# Mutating a minibinder against a DUF1266 domain-containing protein

The target is a DUF1266 domain-containing protein from Betaproteobacteria.

Target sequence: MNPLQLHSAGATVAHTSPFAALEVPMDTGMLASELRETWVQPLYFGIHKAAAQDFLVGNAHCITVELISQLLANFDWRSRTVGAYLVAVSDKAELTTWIDRLLLRSDVCYAGAAYCFALAAINSEESIAFLEEYLSYYLSQTELWFDQAHAMAALSYLDDVNGTARAAHYGEEWASFVANKTNWNLEESIARFKESMIKLQNIRSRIALNDAL

Starting binder sequence: SEWTEKKKKILAELLEALKENPNDEEPISAVMEFIAANGQNPEILKLLKKSPEAKKVAKEVLASKDKDAFMDKYGPLINMLPQLKHIAEKILK

Modelled complex:
């Protein structure tokens, strides 16, 4: 097994959930080297660096449903992370259900932060309902250290943006979830999430400015 | 289980790659990714506790105080840092 396939296989997750029946593409082969080198390599570390932001602004016209579909279909956390970032940047709300299925299934590590980011970026009644469905199940799964903090942070962000108080409904479930987890800090998770959303809004504004010129 | 036996084989290959390239980012991050995904499994944890390479990674995780520096080096692994620290503590007892 080559090193990249070995990394991907190490980051897969098997667990029992009511969401195992949700169908998603699960391409286990290596992503085409052109897509990996052009799109995944520059972006999978996230959008925090100026180089990643400049890349997204400069290549926004290339972000298509077909590109995102190839990334999300790949059974690899790096490809799926980038696919979710591209959904958020391009506001491809038609892909909301696909993102939700990936989040609810939780069959790869790390990409769930990007799924929550994309659902928050879409900011629809549907995307909010998906975050709540995730929390309603996964906060009770105290043995699963998945994306519960990211989903809480996304919902908290959306409450601030929309003037709602949905995250407060999960306060007792969150406290129970982290009771034996000494390294979690929800306030810090929320702050990091909000920082990422600010960067997204700046990227989108730069794209919109380019389109107007 | 069959799943656990598959993961043990993956771990052995990852630890061998780290031993051959102890300072390379790719082998280090692959072991961190594996620990976060699998380190709650008691059979896997037992193997991690016997590995000098895994213990070195666990020490690096616990020594990490600058989250921005960690994110610069390991990217999205920052999102699992609390879980990584929890398992790293178990590896080192």

All structures and binding outcomes described here are computed predictions rather than measurements.

## Round 1: Tyr74Lys

The Tyr74Lys variant is dropped, as it is predicted to bind far worse than the starting sequence. In binder helix 5, Tyr74 only grazes the target's Phe45, yet with lysine there the binder cannot be placed reliably. So light a contact does not explain the loss; the ring may support the binder's own fold.

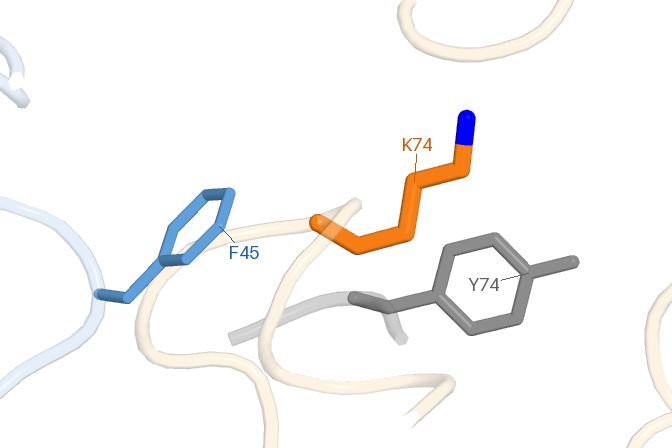
Tyr74Lys beside target Phe45, with the old side chain in gray, the new one in orange and target residues in blue. Each close-up shows one of several predicted models, with close polar atoms joined by dashes; the description keeps to bonds found in a majority of the models.

## Round 2: Leu14Ser

Leu14Ser gives a worse predicted binder than the parent sequence, the best design so far. Leu14, in helix 1, rests against the target's Leu6. The variant has no dependable docking position, plausibly because small, polar serine cannot replace that hydrophobic contact.

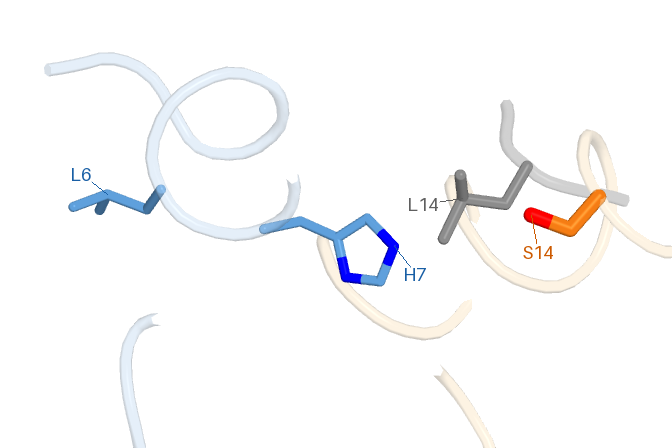
Leu14Ser with target Leu6 and His7.

## Round 3: Ala37His

The binder with Ala37His is a weaker predicted hit than the parent sequence. Ala37, in helix 2, brushes the target's Gly10, Ala11, Thr12 and Cys109. Histidine leaves the modelled complex uncertain, suggesting too little room for a ring.

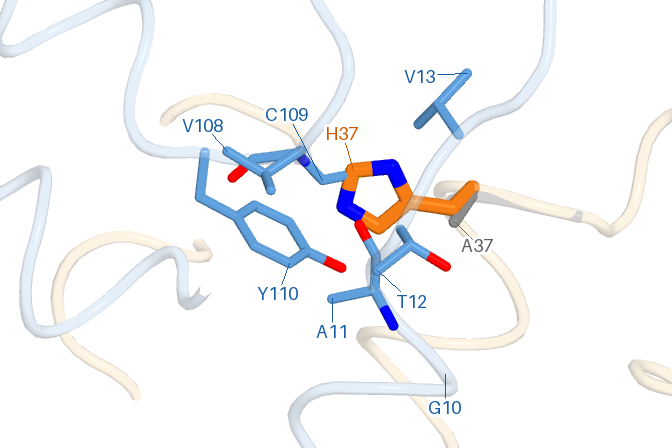
Ala37His, laid onto the parent's pose, with target Gly10 to Val13 and Val108 to Tyr110.

## Round 4: Glu25Arg

The Glu25Arg variant is discarded, with far worse computed binding. Glu25, in helix 2, makes no lasting target contact, so contacts cannot explain why arginine prevents reliable docking. The charge reversal may disturb longer-range electrostatics.

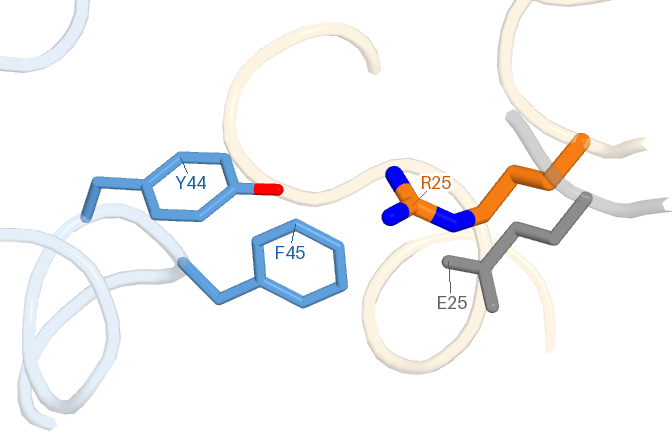
Glu25Arg with target Tyr44 and Phe45.

## Round 5: Pro82Met

Against this target, Pro82Met is modelled as a far worse binder than the parent sequence. Pro82, in helix 6, lies against the target's Asn183 and Trp184. No trustworthy complex emerges with methionine, whose long side chain may not fit where the compact ring does.

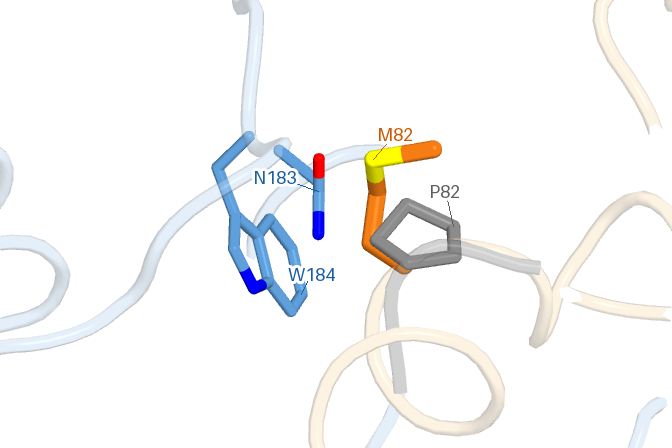
Pro82Met with target Asn183 and Trp184.

## Round 6: Lys7Ile

With Lys7Ile, the binder is expected to be a weaker hit than its parent. Lys7, in helix 1, hydrogen-bonds to the target's Ala9 backbone and to both backbone and side chain of Thr12. An isoleucine side chain cannot make these bonds, a likely reason why the variant finds no convincing placement.

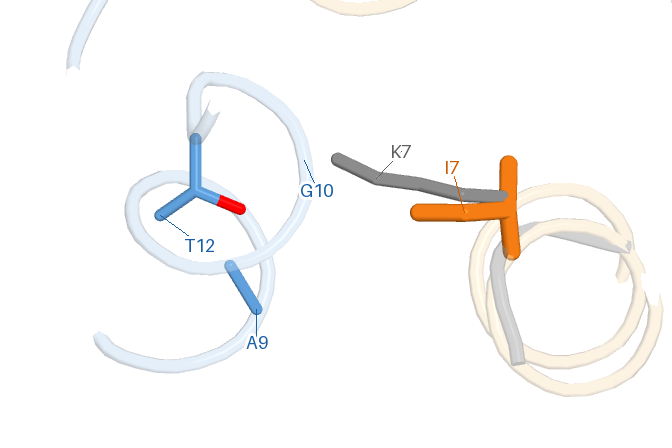
Lys7Ile, laid onto the parent's pose, with target Ala9, Gly10 and Thr12.

## Round 7: Met71Glu

The Met71Glu variant is a keeper, predicted to bind far better, and becomes the parent sequence. Met71, in helix 5, packs against the target's His48. Glutamate preserves that contact and adds a salt bridge to the target's Arg192. Pairing opposite charges without sacrificing packing probably accounts for the gain.

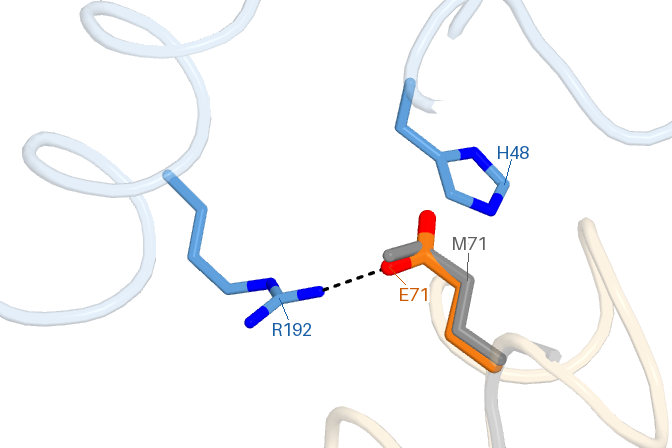
Met71Glu with target His48 and Arg192.

## Round 8: Phe34Leu

Phe34Leu yields a worse computed binder than the new parent sequence. Phe34, in helix 2, covers the target's Gly10, which leucine scarcely reaches. Glycine leaves the backbone exposed, and a broad ring probably suits that surface better. Added packing between binder Glu33 and target Trp77 does not compensate.

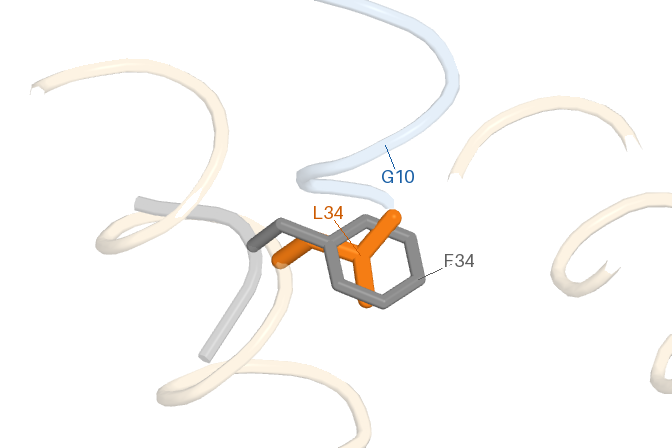
Phe34Leu with target Gly10.

## Round 9: Gln83His

The binder with Gln83His is a stronger predicted hit, and the mutation joins Met71Glu in the parent sequence. Gln83, in helix 6, packs against the target's Trp145 and hydrogen-bonds to its backbone. Histidine keeps only the packing, while binder Met80 also gains contact with Trp145. Ring-to-ring contact may be worth more here than the lost bond.

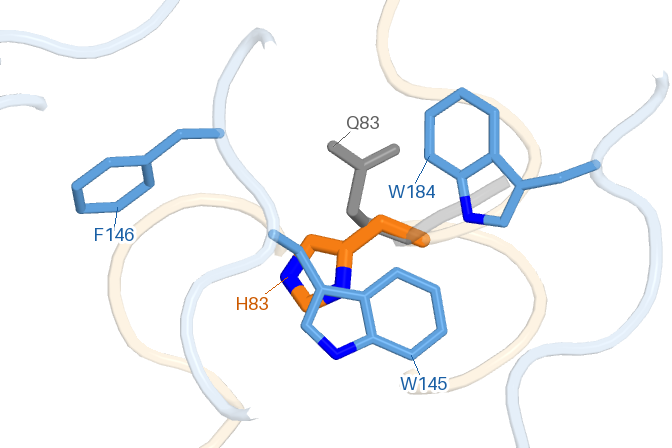
Gln83His with target Trp145, Phe146 and Trp184.

## Round 10: Ala36His

The Ala36His variant binds better in the prediction and is carried forward as the parent sequence. Ala36, in helix 2, contacts the target's Tyr110; histidine reaches Cys109 as well, and this wider coverage may explain the gain. Other contacts shift too: binder Ala37 trades target Cys109 for Ala11, binder Leu77 gains target Trp77, and binder Met80 loses target Trp145.

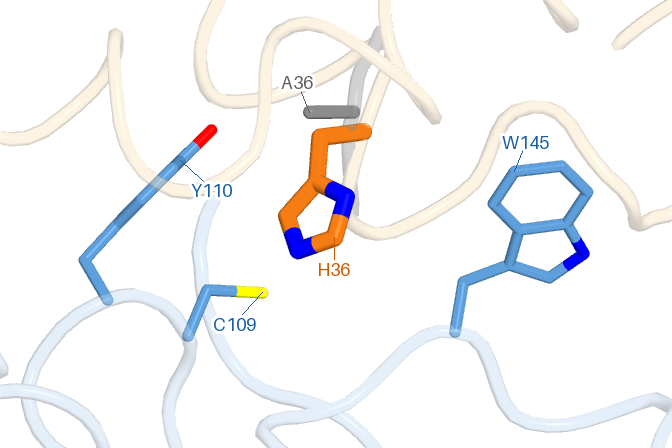
Ala36His with target Cys109, Tyr110 and Trp145.

## Round 11: Glu26Gln

The Glu26Gln variant is modelled as a worse binder than the parent sequence. At this helix 2 position, both residues merely skim the target's His7, though binder Glu33 loses its backbone hydrogen bond to target Tyr110. Together with Glu25Arg, the result hints that negative charge helps in this stretch.

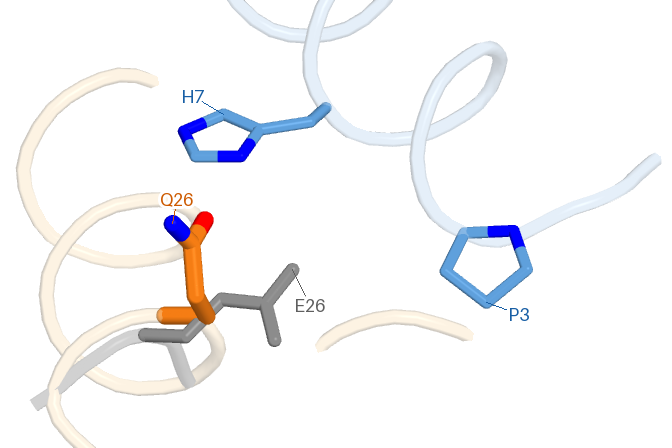
Glu26Gln with target Pro3 and His7.

## Round 12: Ile10Asn

Ile10Asn makes the binder a weaker computed hit than its parent. In helix 1, asparagine retains isoleucine's packing against target Ala9 and adds hydrogen bonds to the target's backbone at Leu6 and Gly10. Elsewhere, binder Glu33 gains contact with target His7 but loses its backbone bond to Tyr110, and binder Lys67 stops packing against target Glu188. The new bonds may not repay the cost of stripping water from a polar amide.

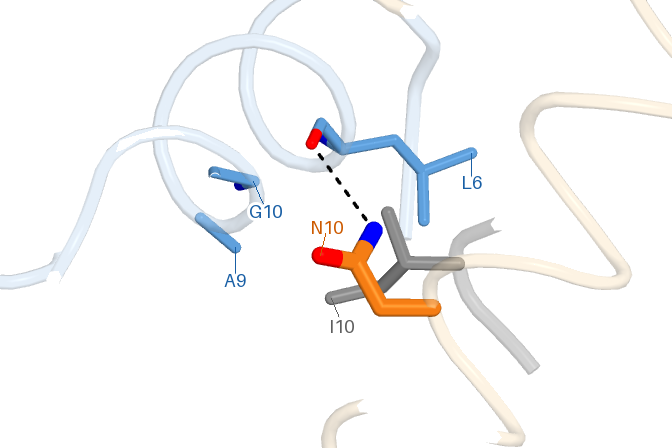
Ile10Asn with target Leu6, Ala9 and Gly10.

## Round 13: Met32His

The Met32His variant brings no appreciable gain or loss in predicted binding, so the parent sequence stands. Either side chain, in helix 2, only brushes the target's Tyr110, which may explain the tolerance. Binder Glu33 gains contact with target His7 while losing its Arg78 salt bridge and backbone bond to Tyr110, at no evident net cost.

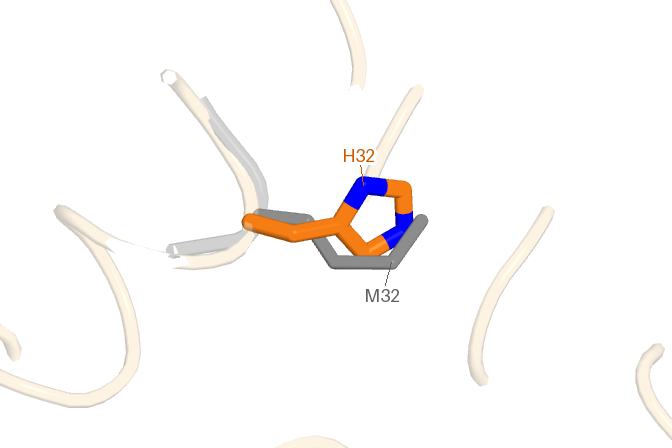
Met32His, with no target residue close enough to be drawn.

## Round 14: His83Gln

The reversion His83Gln gives a far worse predicted binder than the parent sequence. Glutamine still meets the target's Trp145, but without its earlier backbone hydrogen bond. Binder Gln40 loses a hydrogen bond to the target's Glu143 backbone, and binder Lys67 and Pro76 lose packing against target Glu188 and Tyr44, respectively. New contacts from binder Ile10 and His36 do not compensate, suggesting that His83 helps seat the whole interface.

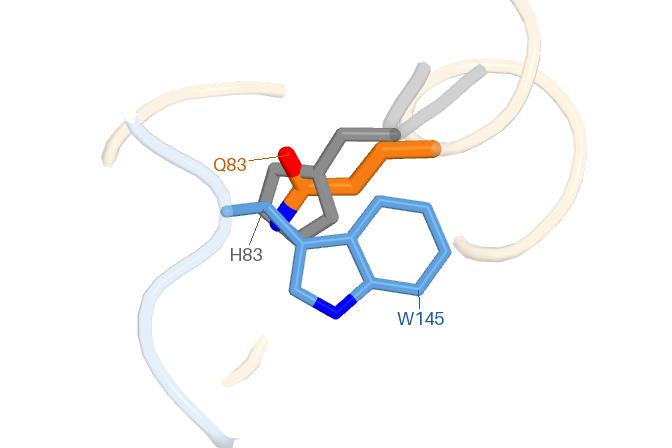
His83Gln with target Trp145.

## Round 15: Pro76Ala

The binder with Pro76Ala is a comparable hit in the prediction and is not adopted. Pro76, in helix 6, nestles among the target's Tyr44, Phe45 and Trp77. Alanine packs only against Trp77 but forms a backbone-to-backbone hydrogen bond with Phe45. This exchange seems to even out, along with shifts elsewhere that include loss of binder Asp72's salt bridge to target Lys49.

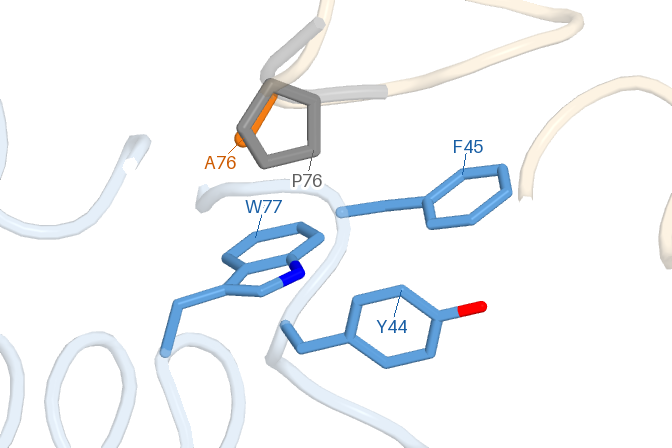
Pro76Ala with target Tyr44, Phe45 and Trp77.

## Round 16: Phe34His

The Phe34His variant is dropped, since its modelled binding is worse. Like leucine, histidine hardly touches the target's Gly10, although binder Ile10 gains contact with target Leu6. A ring alone is apparently insufficient; phenylalanine's larger, nonpolar face seems to matter.

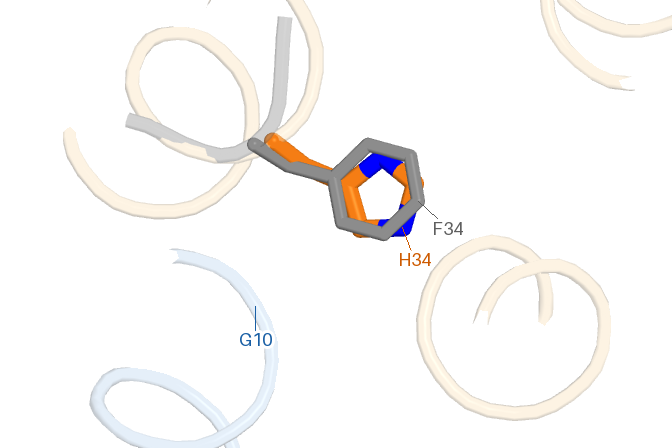
Phe34His with target Gly10.

## Round 17: Pro82Val

Pro82Val is expected to be about as good a binder as the parent sequence, which is retained. Valine preserves proline's packing against the target's Asn183 and Trp184, though binder Gln40 loses its bond to target Glu143. Set beside Pro82Met, made on an earlier parent, this suggests that compactness matters more than the proline ring.

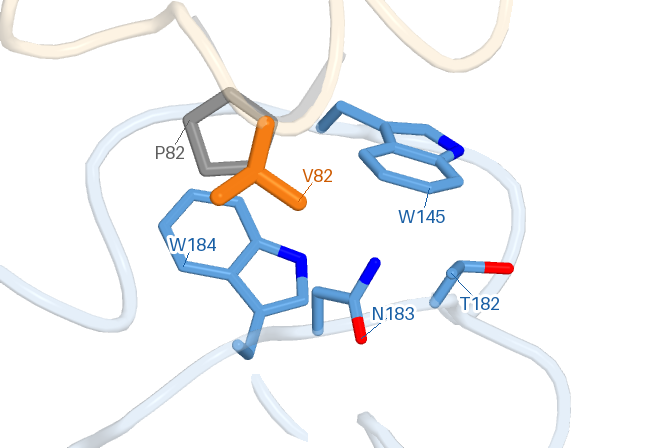
Pro82Val with target Trp145, Thr182, Asn183 and Trp184.

## Round 18: His83Ile

With His83Ile, the binder is a far weaker predicted hit than the parent sequence. Isoleucine still contacts the target's Trp145, and a few contacts form elsewhere. As with glutamine, however, the losses include binder Gln40's bond to target Glu143 and binder Lys67's packing against target Glu188. Simply touching Trp145 appears insufficient, and histidine's flat, polar ring may set the geometry.

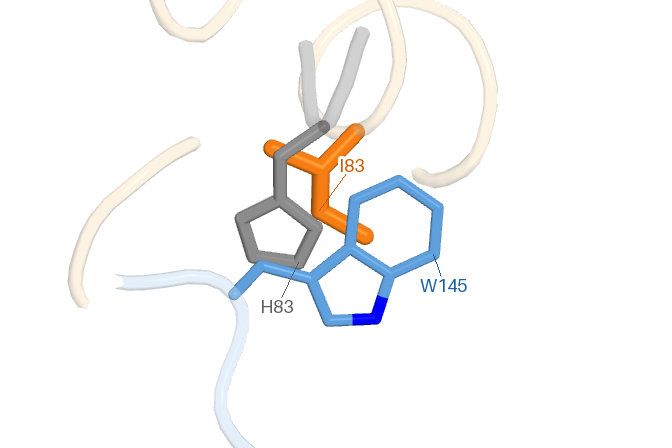
His83Ile with target Trp145.

## The Ala36His/Met71Glu/Gln83His design

The best design carries Ala36His/Met71Glu/Gln83His. It is predicted to bind far better than the starting sequence, with a confidently modelled interface.

Final binder sequence: SEWTEKKKKILAELLEALKENPNDEEPISAVMEFIHANGQNPEILKLLKKSPEAKKVAKEVLASKDKDAFEDKYGPLINMLPHLKHIAEKILK

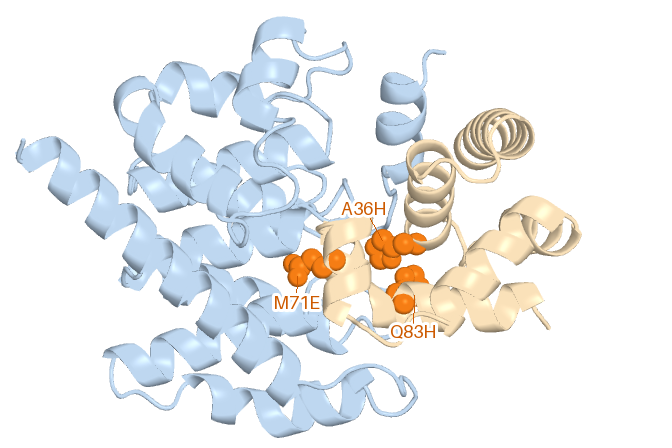
The final complex, with the target in pale blue, the binder in pale orange and the side chains of binder His36, Glu71 and His83 as orange spheres.

## What this target wants from a binder

The predictions favor glutamate at binder position 71, pairing with target Arg192, histidine at 83 against target Trp145, and histidine at 36 against target Cys109 and Tyr110. Along the target's N-terminal segment, they favor keeping binder Lys7 as a hydrogen-bond donor, Ile10 and Leu14 as hydrophobic contacts, and Phe34 as a broad cover for target Gly10. Compact side chains suit helix 6: proline or alanine at 76, and proline or valine at 82. Binder Glu33 links target Trp77, Arg78 and Tyr110, although no mutation tests it directly.

The predictions disfavor histidine at binder position 37, methionine at 82, leucine or histidine at 34, glutamine or isoleucine at 83, and small polar residues at 10 and 14. They also favor keeping Tyr74, Glu25 and Glu26, even though these binder residues make little or no direct contact with the target.